The target was CoxG, a carbon monoxide oxidation accessory protein from Bacillales. Its binding site combined a methionine-rich helix, strands bearing several lysines, and the neighbouring loops. All structures and effects on binding described here were inferred by computation, not observed in experiments.

Target sequence, possibly a single domain of the protein: MPSGTHRSEVKASLEQVQAFIRDPDRWEPLMPGYIKHEIVSARESVWTFKADLGFTKKAVELKLELEEEADPSRVAFRLTGLSDPVEGSGSFEAAAAGAAASLVGSLDISGKGLMAMMMNSVMKEFVPRAVEQLTAATAAAIEERAAS

Starting minibinder, 67 residues: PPPTAKDKLEMALDWFAGGPPEYQDEEERNMTPEQREEHRRRVAREVIKLFAPKYTEAELAELRQLA

Computed backbone of the complex, before any changes:
């Protein structure tokens, strides 16, 4: 299963982390290879980025759907490929770390159908790298906003 | 009928070439036909490496003829 999780320390308050991650408009641009995103509704967006697979680069378009979540420290979402037979999910989770906070990002993305085995083999290296980079960039953006 | 090893390689190559063409960068748009073919062969070799643990000797021999 292509998946990854990454924890970053955030020199900001828990509330600042929570407010940032709740708004996909703020962190979708931070994906490595980001091209664009389009907000479709309160819970739905289209996320387009160029995945660096090492030996080549591949543009992907994903529908992102926010899931219902009662915990203000957590944002969860489903991912559906619009141009490719892939599906997945992701989340951000914030926690207090003394006077600061931590941020844990998670992504799972896998292929469907006849191409699933090939896609999963390629995605096994991409997904952990992508979540590491996205989570770290999100943490840095939160810190920059807090220092302003 | 079920896809052959060749069918799977061709599907993989098409997938890596796919996606909306408006998202090609300048390097991709400026490739000559010869550069595109070399890129395609390089991708084929990498895909064959990913499949190698999962295929028989006969299937691998067939795939190597395509790269």

In the starting model, the binder's first helix lay against target M115 and M118 and reached across to L53 and K58. The following loop ran along the target's strands, while the third helix met target F55, T56 and the methionine-rich helix. Each variant was made from, and compared with, the best design so far, called the incumbent.

## Variant 1: K54V

K54V, in the binder's third helix, left predicted affinity about the same. Valine rested against target M117 just as lysine had, suggesting that this contact needed only some hydrocarbon surface. The starting design remained the incumbent.

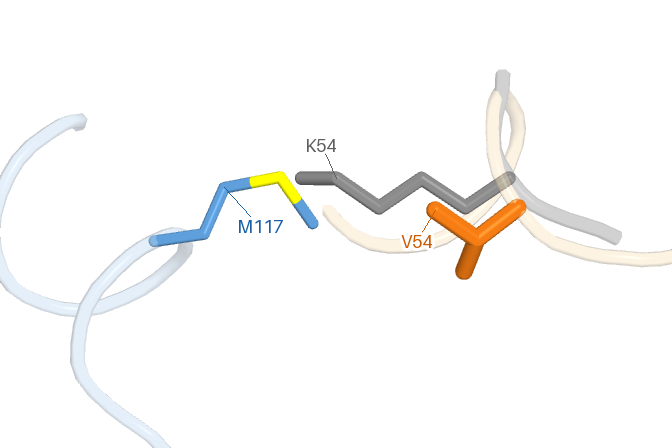
K54V beside target M117, with the old side chain in gray, the new in orange and target residues in blue. Only one of the repeated predictions is pictured each time, with dashes for its possible hydrogen bonds; the text goes by what most predictions agree on, which may be fewer bonds.

## Variant 2: F16V

F16V, in the first helix, was predicted to be tolerated, but was not adopted. Phenylalanine had nestled among target L53, F55, T56 and M118, whereas valine only grazed L53, T56 and K58. New contacts from binder W15 to target V122 and binder V47 to target F55 may have compensated.

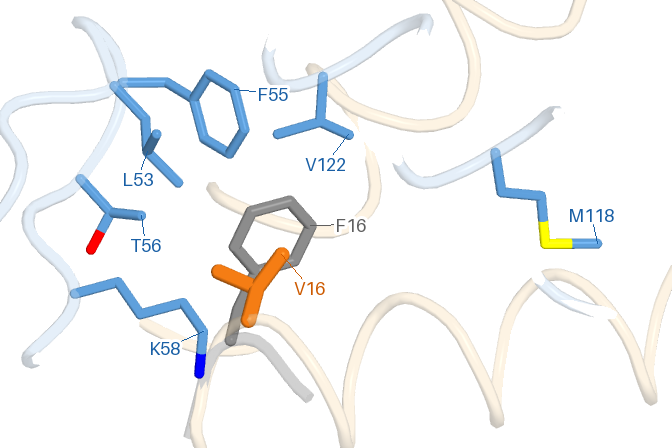
F16V among target L53, F55, T56, K58, M118 and V122.

## Variant 3: G19L

The loop mutation G19L made no appreciable difference to predicted affinity and was set aside. Glycine had scarcely reached target K58, while leucine lay against K50, K58 and A59. Simply covering this charged patch with hydrocarbon apparently offered little.

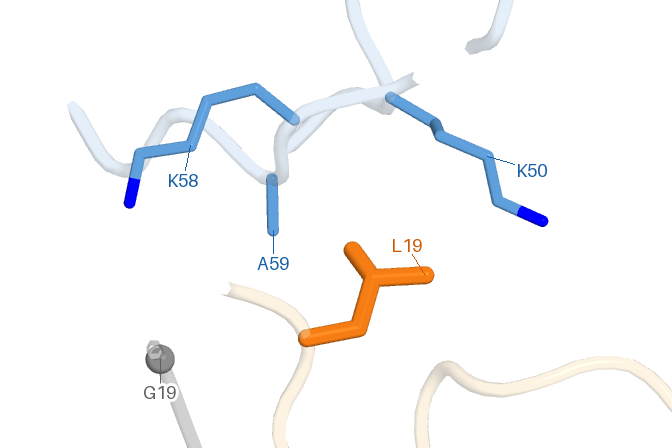
G19L near target K50, K58 and A59.

## Variant 4: G19D

Predicted affinity was higher with G19D. Where glycine had made little contact, aspartate formed salt bridges with target K50 and K58 and a hydrogen bond to the backbone of A59. Binder W15 also gained contact with target V60, P85 and M115. The contrast with leucine suggested that this patch rewarded polar complementarity. G19D was carried forward.

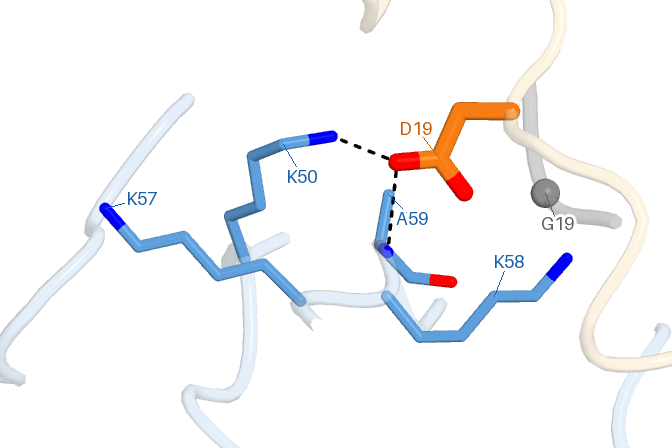
G19D with target K50, K57, K58 and A59.

## Variant 5: D19N

D19N was predicted to be tolerated. Asparagine gave up the salt bridges but hydrogen-bonded to the target backbone at K57 and A59. A negative charge therefore seemed dispensable, provided the side chain could still engage the backbone. The incumbent kept D19.

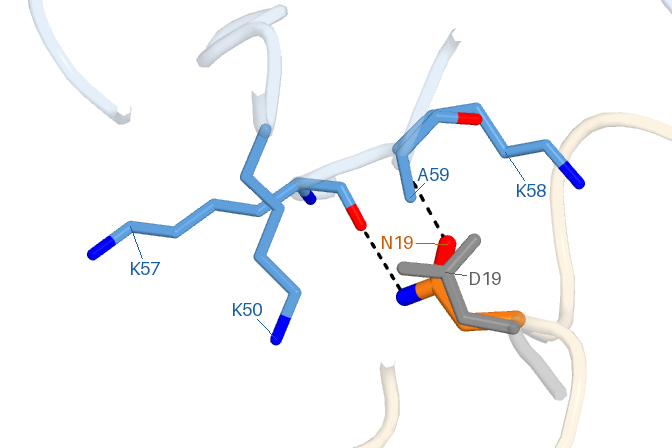
D19N beside target K50, K57, K58 and A59.

## Variant 6: Y23Q

Y23Q, further along the same loop, lowered predicted affinity and was dropped. Tyrosine had spread across target I35, K36, T48, A59 and E61, hydrogen-bonding to E61 and, through its backbone, to K50. Glutamine retained only the A59 contact, probably because a slender, flexible side chain could not cover the strands as a flat ring did.

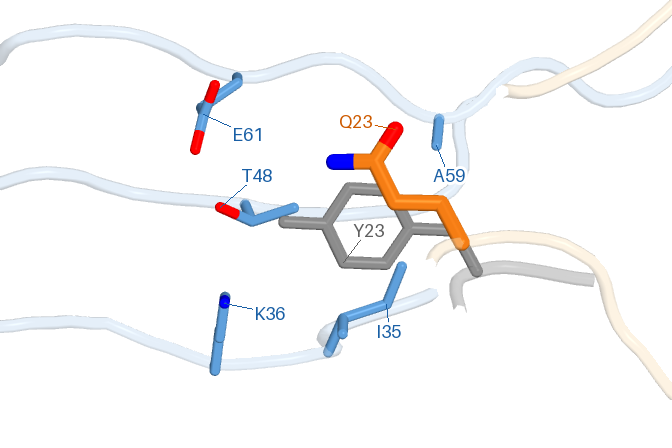
Y23Q against target I35, K36, T48, A59 and E61.

## Variant 7: G18Q

With the loop mutation G18Q, predicted affinity was essentially unchanged, and the incumbent stood. Glycine and glutamine both hydrogen-bonded to target K58 through their backbone, and the added side chain found no partner of its own.

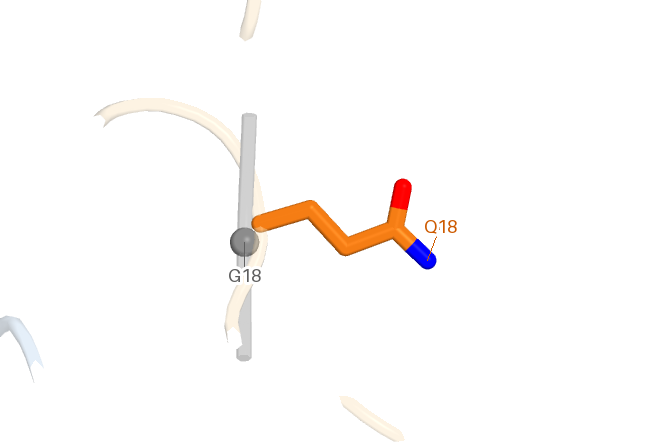
G18Q, with no target residue close enough to be drawn.

## Variant 8: D19E

D19E was predicted to be neutral, so aspartate stayed. Despite its extra methylene, glutamate reproduced the salt bridges to target K50 and K58 and the hydrogen bond to the A59 backbone. That bond was shared by aspartate, asparagine and glutamate but absent with glycine and leucine, making it a plausible source of the benefit here.

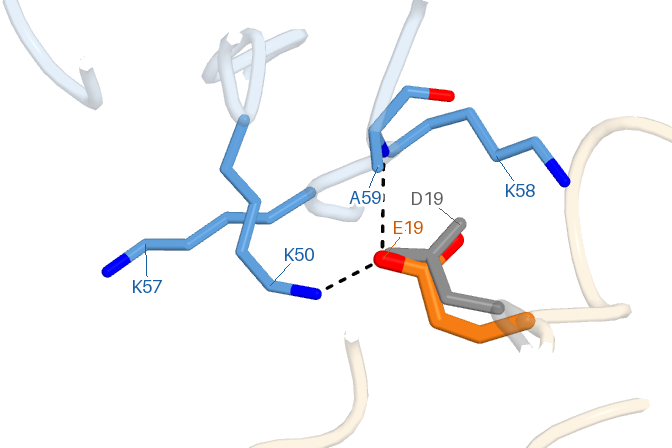
D19E near target K50, K57, K58 and A59.

## Variant 9: A12L

A12L, in the first helix, gave much higher predicted affinity. Alanine had only brushed target M115 and M118, whereas leucine settled against them, and binder K8 and L9 also came into contact with M118. The larger aliphatic side chain probably filled a gap beside these flexible, hydrophobic methionines. G19D+A12L became the incumbent.

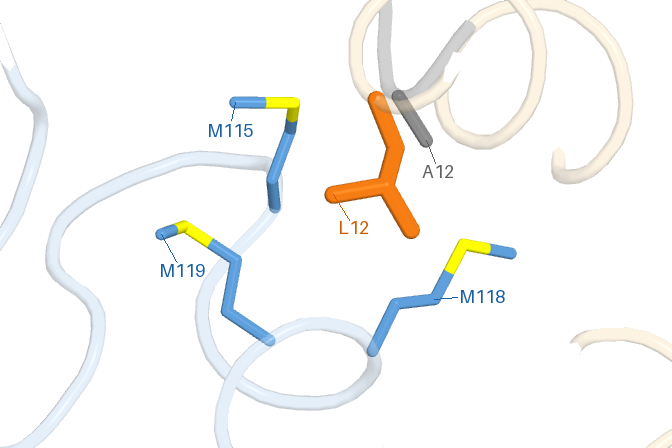
A12L beside target M115, M118 and M119.

## Variant 10: L12F

L12F was predicted to be severely damaging, and leucine was retained. Phenylalanine kept the contacts with target M115 and M118 and added M119 and V122. However, binder K8, M11 and W15 lost touch with target M118, M115 and V60, respectively. The rigid ring may have won its contacts by unseating the rest of the helix.

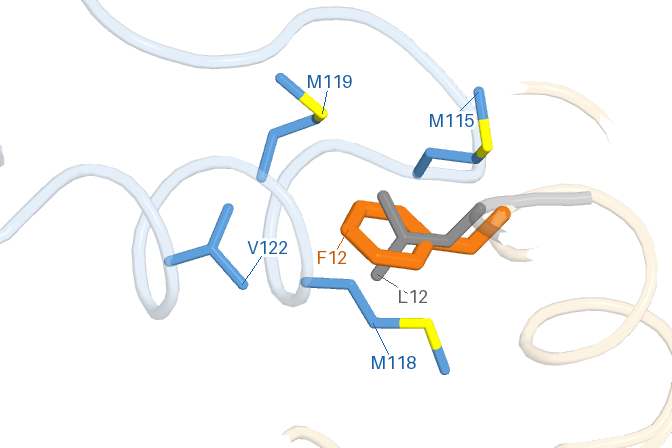
L12F among target M115, M118, M119 and V122.

## Variant 11: D25Y

Predicted affinity hardly moved with the loop mutation D25Y, which was not kept. In the incumbent, aspartate only skimmed target K50 and K57. Tyrosine leaned against them, while binder L50 lost contact with target S121. As with G19L, extra bulk beside the lysines brought no evident gain.

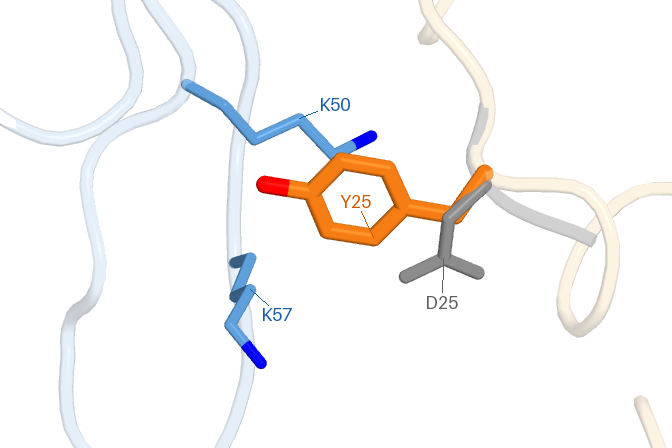
D25Y with target K50 and K57.

## Variant 12: K8V

K8V, in the first helix, sharply lowered predicted affinity and was discarded. Lysine had lain against target M118, and valine touched M115 as well, so the local contacts did not explain the result. Valine's branching near the backbone, generally unfavorable in helices, may have contributed.

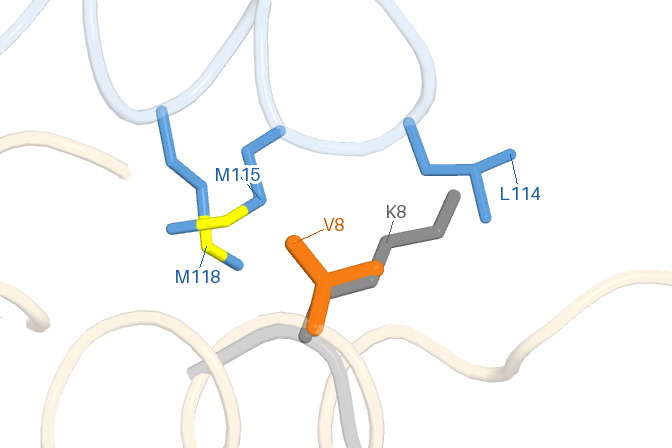
K8V near target L114, M115 and M118.

## Variant 13: G18Y

Predicted affinity was far lower with G18Y, so glycine stayed. In this incumbent, glycine made only glancing contact with target K58, whereas tyrosine formed a backbone hydrogen bond to it. Meanwhile, binder P3 and M11 parted from target L114, and binder K8 from target M118. Since glutamine had been tolerated in an earlier incumbent, the likelier problem was aromatic bulk shifting the binder, rather than the loss of glycine itself.

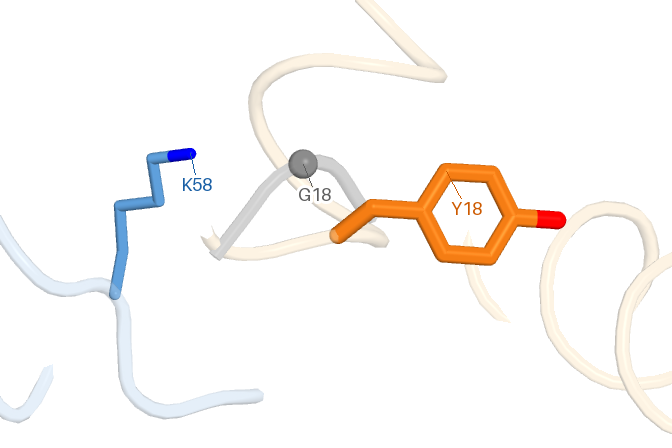
G18Y beside target K58.

## Variant 14: W15F

W15F, in the first helix, was predicted to be highly damaging and was rejected. Tryptophan had sat among target K58, V60, D84, P85, M115 and M119, hydrogen-bonding to D84. Phenylalanine preserved most of these contacts but no longer reached V60 and, lacking the indole NH, could not bond to D84. The pocket appeared to favor a large ring carrying a hydrogen-bond donor.

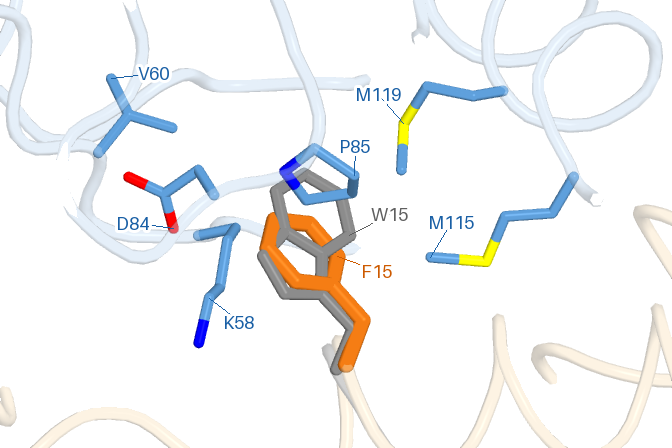
W15F among target K58, V60, D84, P85, M115 and M119.

## Variant 15: H39Y

The third-helix mutation H39Y was predicted to be tolerated, without displacing the incumbent. Tyrosine, like histidine, hydrogen-bonded to target T56, so either polar ring seemed able to serve.

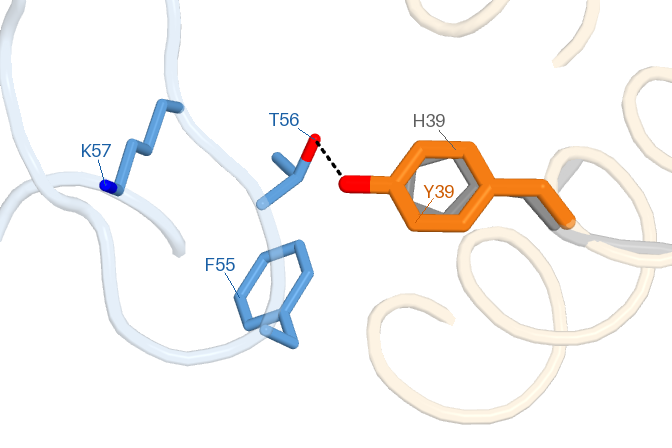
H39Y near target F55, T56 and K57.

## Variant 16: F51V

F51V, also in the third helix, was predicted to be advantageous and was adopted. Phenylalanine had touched target M117, M118 and S121, while valine met only M118. Around it, binder L50 traded target S121 for F55, binder K54 hydrogen-bonded to target S121, and binder L63 reached target M118. Removing bulk may have let the surrounding residues settle more favorably.

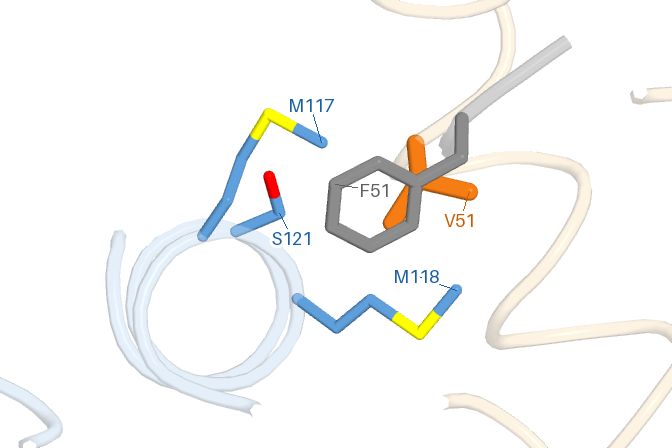
F51V beside target M117, M118 and S121.

## The final design and the target's preferences

The best design was G19D+A12L+F51V. Its predicted affinity was far higher than that of the start, and its interface was modelled with confidence.

Final sequence: PPPTAKDKLEMLLDWFAGDPPEYQDEEERNMTPEQREEHRRRVAREVIKLVAPKYTEAELAELRQLA

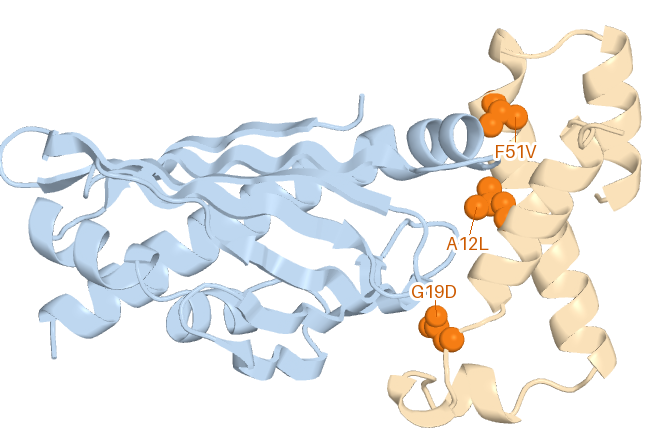
The final complex, with the target in pale blue, the binder in pale orange and the side chains that differ from the start as orange spheres.

Against the target's methionine-rich helix, the predictions favored aliphatic side chains of matched size: leucine at binder position 12 and valine at 51, with lysine retained at 8. Between helix and strands, they favored tryptophan at binder position 15, hydrogen-bonded to target D84. Along the strands, they favored tyrosine at binder position 23 and, at 19, a polar side chain able to bond to the backbone of target A59, whether aspartate, glutamate or asparagine.

Binder positions 16, 25, 39 and 54 each accepted the replacement tried. The predictions argued against phenylalanine at 12 or 51, tyrosine at 18, valine at 8, and the smaller side chains tried at 15 and 23. Overall, they favored a snug hydrophobic fit and well-placed hydrogen bonds over simply touching more of the target.